# A minibinder at the loop and helix of UDP-N-acetylmuramate–alanine ligase

A leucine in a loop marks this site on UDP-N-acetylmuramate–alanine ligase, the target of a 94-residue minibinder. To one side lies a short helix bearing two aspartates, and to the other a strand bordered by histidines, with a phenylalanine and an arginine beyond. All structures and binding outcomes here are computer predictions, not measurements.

Target sequence: MSDGSGTVEPLFTYGVLQTPDVQLDTFGRLLHGDHDTLPAFRLDDGESGDERGAPAANSHRRRILRHTGDPRDRVFGTVVRLSPDELDAADEYLMTGSRRISVVLASGLSAWVYVGA

Starting binder: SKHGIVKYKVIERKEETFEYNGNTYVLMFYLAIDKKGEKALFGTYYELKEVKDKKELHPVKIHVTPIEVEYDEDFKKAFEKYKKEVVERVKAEN

Here is the predicted structure of the unmutated complex.
Amino acid sequence: MSDGSGTVEPLFTYGVLQTPDVQLDTFGRLLHGDHDTLPAFRLDDGESGDERGAPAANSHRRRILRHTGDPRDRVFGTVVRLSPDELDAADEYLMTGSRRISVVLASGLSAWVYVGA
Amino acid sequence: SKHGIVKYKVIERKEETFEYNGNTYVLMFYLAIDKKGEKALFGTYYELKEVKDKKELHPVKIHVTPIEVEYDEDFKKAFEKYKKEVVERVKAEN
């Protein structure tokens, strides 16, 4: 059983993990990315959290990824490919209120995506 | 607890767009610093394309460009060298 550096974990990003600042702070590198689309989901602002603790200058807003099941809904994003260690780092970055699920993107690719807990 | 991952904070950035053969490209360039005070340069670029359903421009593929420019404490100069490299690559591929 091989689990060396050849292991790749596709992750669909639509939020803070798309940001170069976050990538450098989390992974120490910028990530190659490919456009893709997550069907049957919608991205809503602040719905579950009423989070108003935005940092000064209105930096990051909390956005809630909601599975609707409606094929007319979709979320645009970017697929990045992480090592297992980098995926763990992403988990740590998002640890509060987030979990990973596996989804099938419009391209047919299976990927991780973070959803609200 | 992640050994081997050197993390960076961005301390300076430059973003430009340019056009080539009717396509729009976004070029992004960063100076960043690790916790030991060591600085590094990072660059990425992507092409914007209209997404069929939304009539909006979106990134198609985000390229990470290997940095071949040594940082000599002149961020503007480093950016211009990087920009020249990206433009040449785009022209060679299109």
């Amino acid at each position: 059983m091989s689990d060396g550096s050849g292991t790749v974990e596709p992750l669909f990003t639509y939020g803070v993990l798309q940001t170069p600042d976050v990538q450098l702070d989390t992974f120490g590198r910028l990530l190659h990315g490919d456009h893709d689309t997550l069907p049957a989901f919608r991205l809503d602002d602040g719905e579950s959290g009423d989070e108003r603790g935005a940092p000064a200058a209105n930096s990051h807003r909390r956005r809630i990824l909601r599975h609707t099941g409606d094929p007319r809904d979709r979320v645009f994003g970017t697929v990045v490919r992480l090592s297992p260690d980098e995926l763990d780092a992403a988990d740590e970055y998002l640890m509060t209120g987030s979990r990973r699920i596996s989804v099938v993107l419009a391209s047919g690719l299976s990927a991780w995506v973070y959803v609200g807990a | 607890s992640k050994h081997g991952i050197v993390k960076y904070k961005v301390i300076e950035r430059k973003e430009e767009t340019f056009e080539y053969n009717g396509n729009t490209y976004v070029l992004m360039f960063y100076l960043a610093i690790d916790k030991k005070g060591e600085k590094a340069l990072f660059g990425t670029y992507y092409e914007l394309k209209e997404v069929k359903d939304k009539k909006e421009l979106h990134p198609v593929k985000i390229h990470v460009t290997p940095i071949e420019v040594e940082y000599d404490e002149d961020f503007k100069k480093a950016f211009e060298k990087y920009k020249k490299e990206v433009v040449e690559r785009v022209k060679a591929e299109n």

Mutations always refer to the binder. Each mutant is made from the best design so far and compared with it.

## The helix and the Leu30 loop

Does the Y8T, V10N, D53W mutant retain, exceed or fall short of the starting design's binding? It is predicted to fall far short. Binder Tyr8 starts out against target Gly28, its backbone hydrogen-bonded to Leu24 and Asp25. Binder Val10 rests on target Asp21, while Asp53 has no steady partner. The mutant has no reliable placement. Losing the ring and making position 10 polar may weaken the fit along the helix.

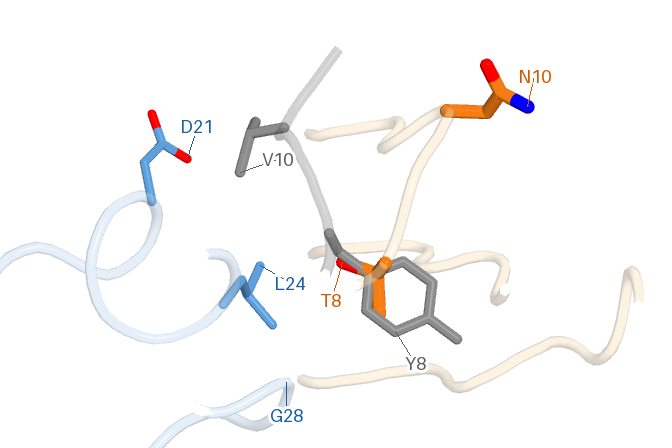
Y8T and V10N near target Asp21, Leu24 and Gly28, with old side chains gray, new ones orange and target residues blue. Dashes in these pictures mark polar contacts in a single prediction; the text follows the consensus of the predictions, so the two can differ.

Which binds more strongly, the A32K, F42Y mutant or the best design so far? The existing design, by a wide predicted margin. Binder Phe42 lies against target Leu24 and Leu30, and binder Ala32 grazes Leu24. The mutant cannot be positioned with confidence. A hydroxyl and a long charged chain plausibly suit these greasy leucines poorly.

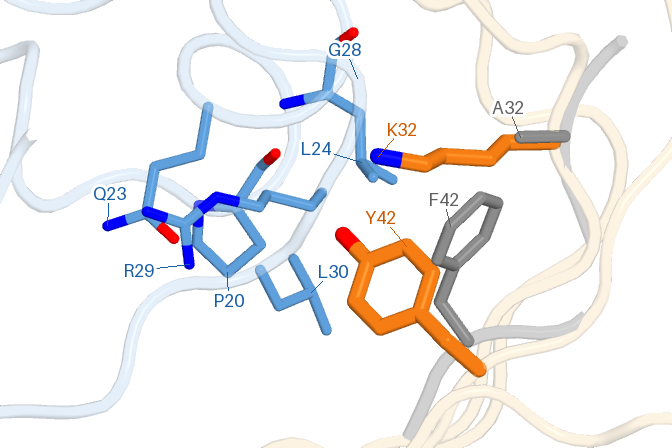
F42Y and A32K, overlaid near target Pro20, Leu24 and Leu30.

## The flanks of the site

Would a mutant with R13M, V51I and D53E bind better or worse? Neither, as predicted binding is about the same. Methionine gives up binder Arg13's salt bridge to target Asp21, position 51 trades target Phe76 for His35, and position 53 stays unengaged. The salt bridge seems dispensable, unless another change compensates.

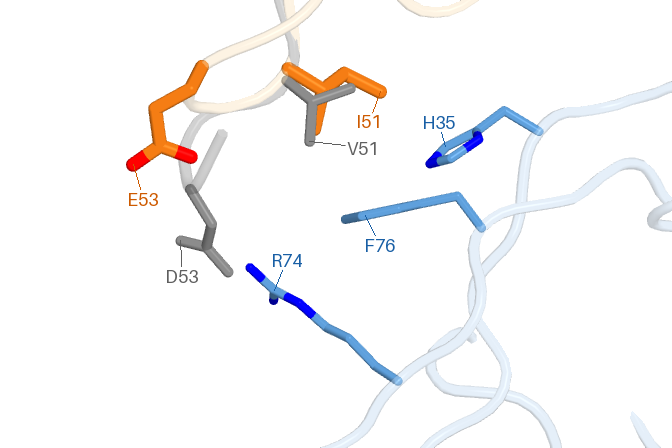
V51I and D53E near target His35, Arg74 and Phe76.

Are F42M and K54R likely to reinforce the interaction? No, they are expected to undermine it. Binder Met42 still meets target Leu24 and Leu30, and the formerly idle position 54 reaches target Phe76, but binder Lys9 loses its salt bridge to target Asp25. A flexible methionine may cover the leucines less snugly than a flat ring.

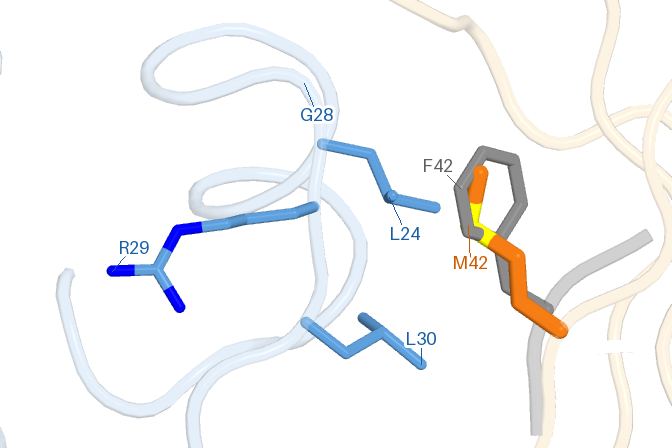
F42M beside target Leu24 and Leu30.

Does binding hold up with K2F and K7E? It falls far short in the prediction, which finds no dependable arrangement. Binder Lys2 has no steady contact to lose, but Lys7 leans on target Asp25 and Thr26. Reversing its charge beside an aspartate may cause repulsion.

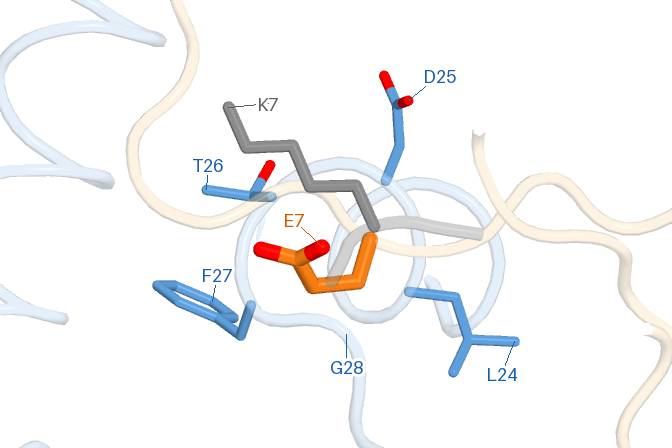
K7E, overlaid near target Asp25, Thr26 and Phe27.

How does the R13P, T44N mutant rank against the best design so far? Their predicted binding looks equivalent. The salt bridge to target Asp21 goes again. Binder Thr44 sits against target Leu30, whereas asparagine only brushes Pro20, Leu30 and His32, and binder Val51 leaves target Phe76. These contacts appear to have some slack.

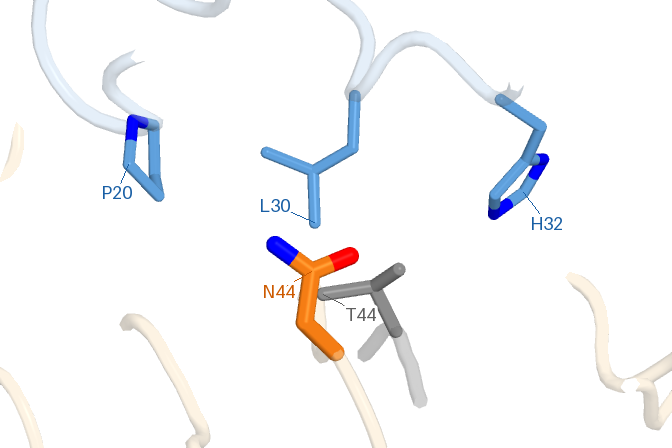
T44N near target Pro20, Leu30 and His32.

## The leucine patch and its acidic neighbours

Is binding better or worse with F42I, K54L and H63N? Much worse, by prediction. Binder Ile42 keeps both target leucines, Leu54 reaches target Phe76, and position 63 skims target His32 as before. Binder Lys9 again loses its bridge to target Asp25. Branched isoleucine may fit less well than phenylalanine, though the contacts hardly explain so large a drop.

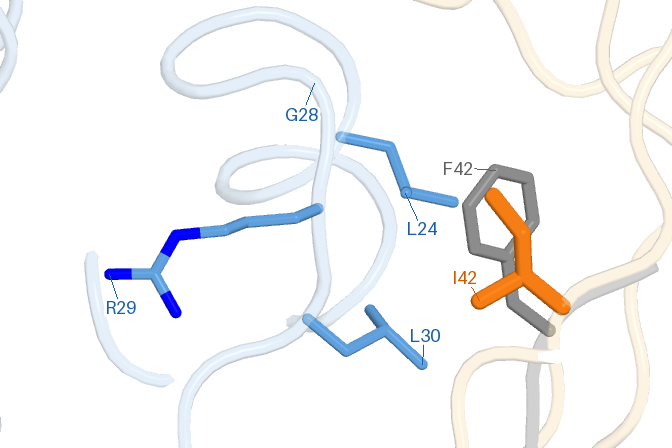
F42I beside target Leu24 and Leu30.

Should V10T, Y30R and F42R strengthen the interaction? No, they are expected to undermine it severely, and the binding mode becomes uncertain. In the unmutated design, binder Val10 touches target Asp21, while the binder's Tyr30 and Phe42 cover the target's Pro20, Leu24 and Leu30. Arginines here would probably bury charge against a nonpolar surface.

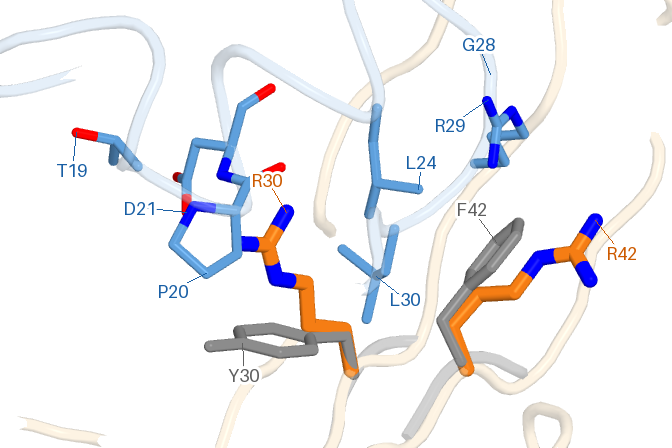
F42R and Y30R, overlaid near target Pro20, Leu24 and Leu30.

Can the S1K, K9M, R13D mutant match the best design so far? Its computed binding falls far short, without a trustworthy pose. Binder Ser1 only grazes target Glu92, but Lys9 and Arg13 pair with target Asp25 and Asp21. Losing both bridges while adding an acid may be more than this negatively charged helix tolerates.

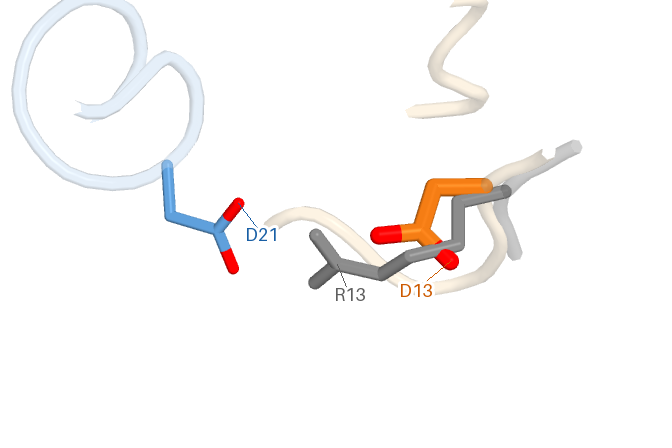
R13D, overlaid near target Asp21.

## The His35 strand and the edge of the helix

Which is the stronger binder, the E16R, H63N mutant or the best design so far? The mutant is predicted to be stronger, and both mutations are carried forward. Position 16 has no steady contact either way, and position 63 shifts its light touch from target His32 to Gly33, Asp34 and His35.

Elsewhere, binder Lys52 gains a backbone hydrogen bond to target Arg74, Asp53 meets Phe76, and Val60 meets His35. The binder seems to settle differently on this flank, though neither mutation can be credited alone.

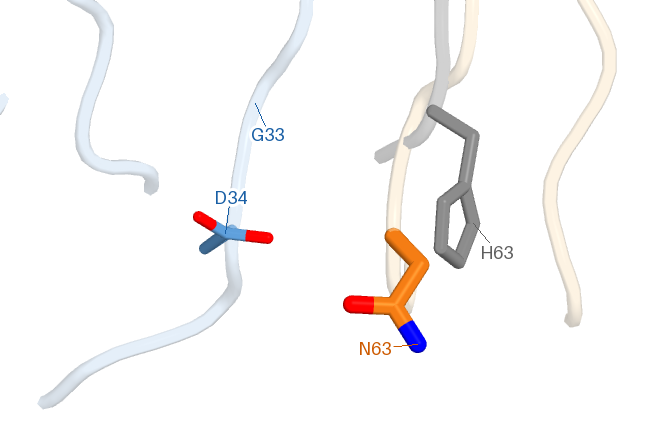
H63N in an overlay near target Gly33 and Asp34.

Does a mutant carrying S1K, K9N and F42L hold the target more tightly or more loosely? Far more loosely in the prediction, with no convincing placement. Binder Ser1 has just its faint contact with target Glu92, but Lys9 lies on Asp25 and Phe42 on Leu24 and Leu30. Asparagine lacks lysine's charge and leucine lacks the ring, so both surfaces may suffer.

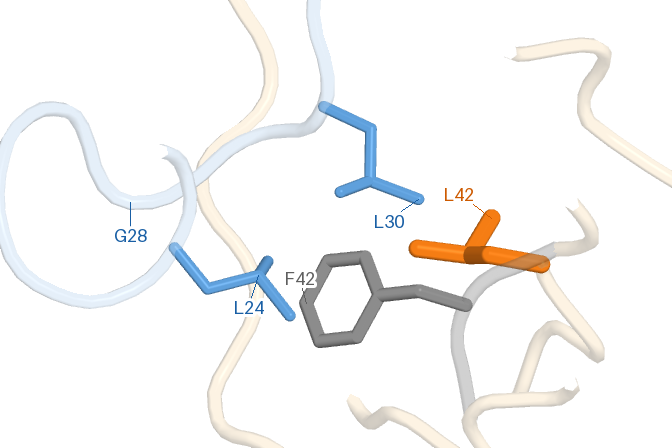
F42L beside target Leu24, Gly28 and Leu30.

Is the interaction likely to be reinforced by K7E, A32P and D53E? No, a large loss is expected, and the pose is unresolved. Binder Lys7 adjoins target Asp25, Ala32 grazes Leu24, and Asp53 by now forms a salt bridge with Arg74 while touching Phe76. Charge repulsion is again possible, and proline could disrupt the binder strand carrying position 32.

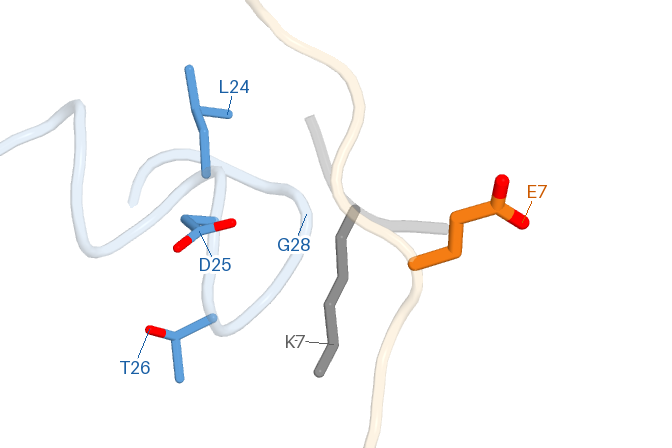
K7E, overlaid near target Leu24, Asp25 and Thr26.

Do Y8W, G43A and N63H preserve binding? The mutant is predicted to fall far short. Binder Trp8 keeps the backbone bonds and target Gly28, and adds side-chain contact with Leu24. Position 43 still skims target Leu30, while His63 loses touch with the target.

Binder Ile5 gains target Glu86, but Lys9 leaves Asp25, Val51 leaves Phe76, and Lys52 loses its bond to Arg74. Extra bulk or the restored histidine may shift the whole binder.

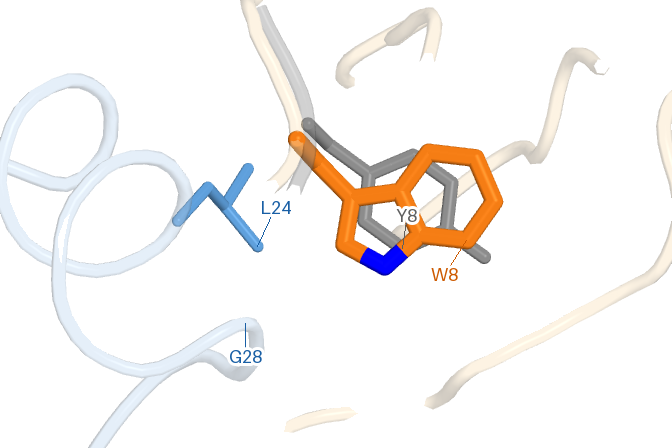
Y8W beside target Leu24 and Gly28.

Where does the I5L, Y8F, K52P mutant rank? Below the best design so far in predicted strength. Binder Phe8 keeps tyrosine's contacts, position 5 moves from target Phe27 to Glu86, and Lys7 gains Thr26. Binder Pro52 loses the backbone bond to target Arg74, while Asp53 and His58 leave Phe76 and Ile62 leaves His35. Proline's rigid backbone may unsettle that flank.

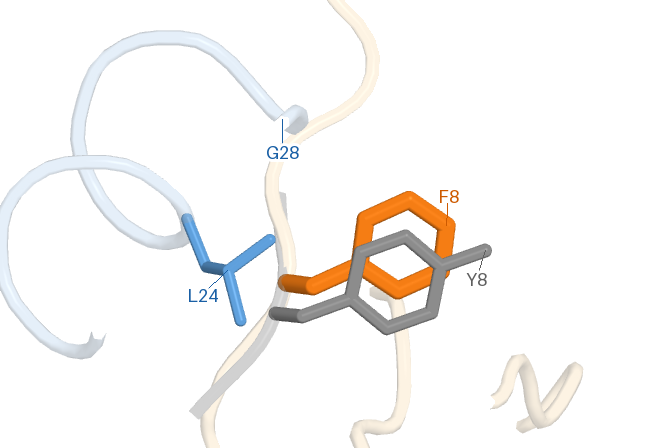
Y8F beside target Leu24 and Gly28.

## The surface around Pro20 and Leu24

Does the K2N, Y30F, E85L mutant bind better or worse? Better, in the prediction, and all three mutations are kept. Binder Phe30 covers target Pro20 and Leu30 as tyrosine does, and positions 2 and 85 remain without steady contacts. Binder Lys52 and Val64 lose backbone bonds to target Arg74 and His32, respectively. Dropping a hydroxyl may suit the nonpolar patch, but the contacts do not account for the gain.

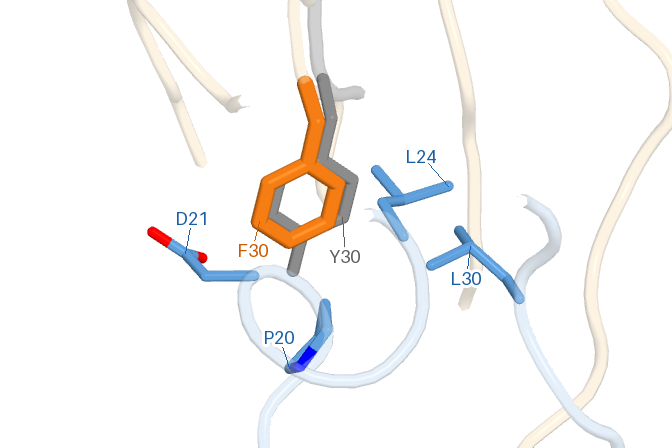
Y30F near target Pro20, Leu24 and Leu30.

Are A32G, F42Y and D53E likely to firm up the interaction? No, they are expected to weaken it greatly, leaving no credible pose. Binder Ala32 and Phe42 face target Leu24, with Phe42 also on Leu30, and Asp53 engages Arg74 and Phe76. Glycine may loosen the strand, tyrosine adds polarity, and longer glutamate may misalign the salt bridge.

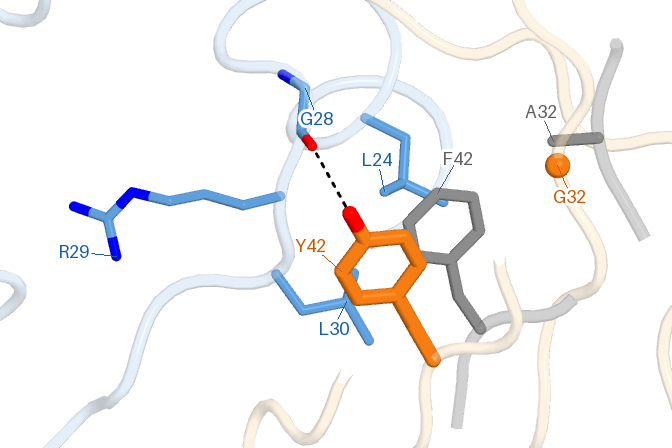
F42Y and A32G near target Leu24, Gly28 and Leu30.

Does the R13L, A32M mutant retain, exceed or fall short of current binding? It is computed to fall far short, and its placement is uncertain. Leucine cannot keep binder Arg13's bridge to target Asp21, but earlier mutants tolerate that loss. Suspicion therefore leans toward methionine, which may crowd the spot where binder Ala32 grazes target Leu24.

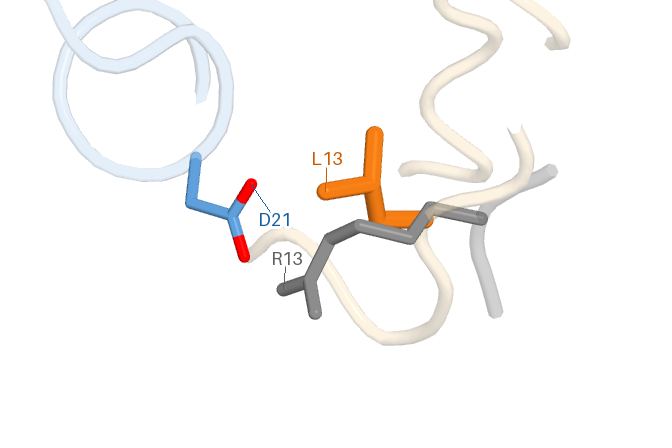
R13L, overlaid near target Asp21.

## The interface as a whole

The best design overall carries K2N, E16R, Y30F, H63N and E85L. It has a confidently modelled interface and is predicted to bind far better than the start.

Final binder: SNHGIVKYKVIERKERTFEYNGNTYVLMFFLAIDKKGEKALFGTYYELKEVKDKKELHPVKINVTPIEVEYDEDFKKAFEKYKKLVVERVKAEN

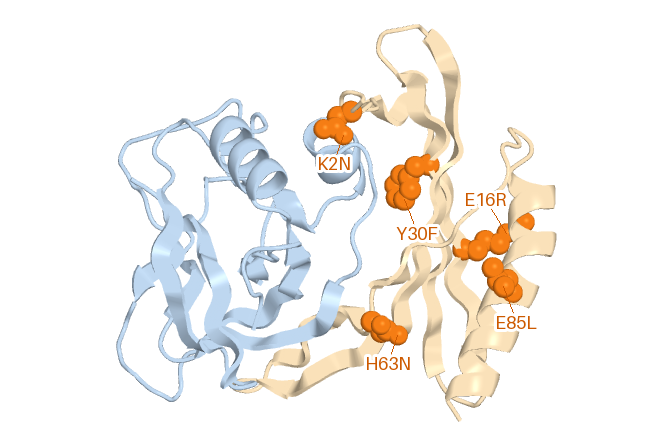
The final complex, with the target pale blue, the binder pale orange and side chains that differ from the start as orange spheres.

What does this target want from a binder? The predictions favor phenylalanines at binder positions 30 and 42 over target Pro20, Leu24 and Leu30, with alanine at 32. Every mutant altering 32 or 42 fares worse, though always with other mutations present.

Along the target's helix, they favor binder Tyr8, with its backbone bonds to Leu24 and Asp25, nonpolar Val10, and lysines at 7 and 9. Binder Arg13 is more negotiable.

On the other flank, the favored design pairs binder Asp53 with target Arg74 and Lys54 with Asp73. Binder Val51, His58, Val60 and Ile62 cover target Phe76 and His35, Asn63 hydrogen-bonds to His32, and Val64's backbone pairs with Gly33. Binder Pro66 rests on the target's Leu30 loop.

The predictions argue against acids facing the helix's aspartates, polar or charged replacements for binder Phe42, and proline at binder positions 32 or 52.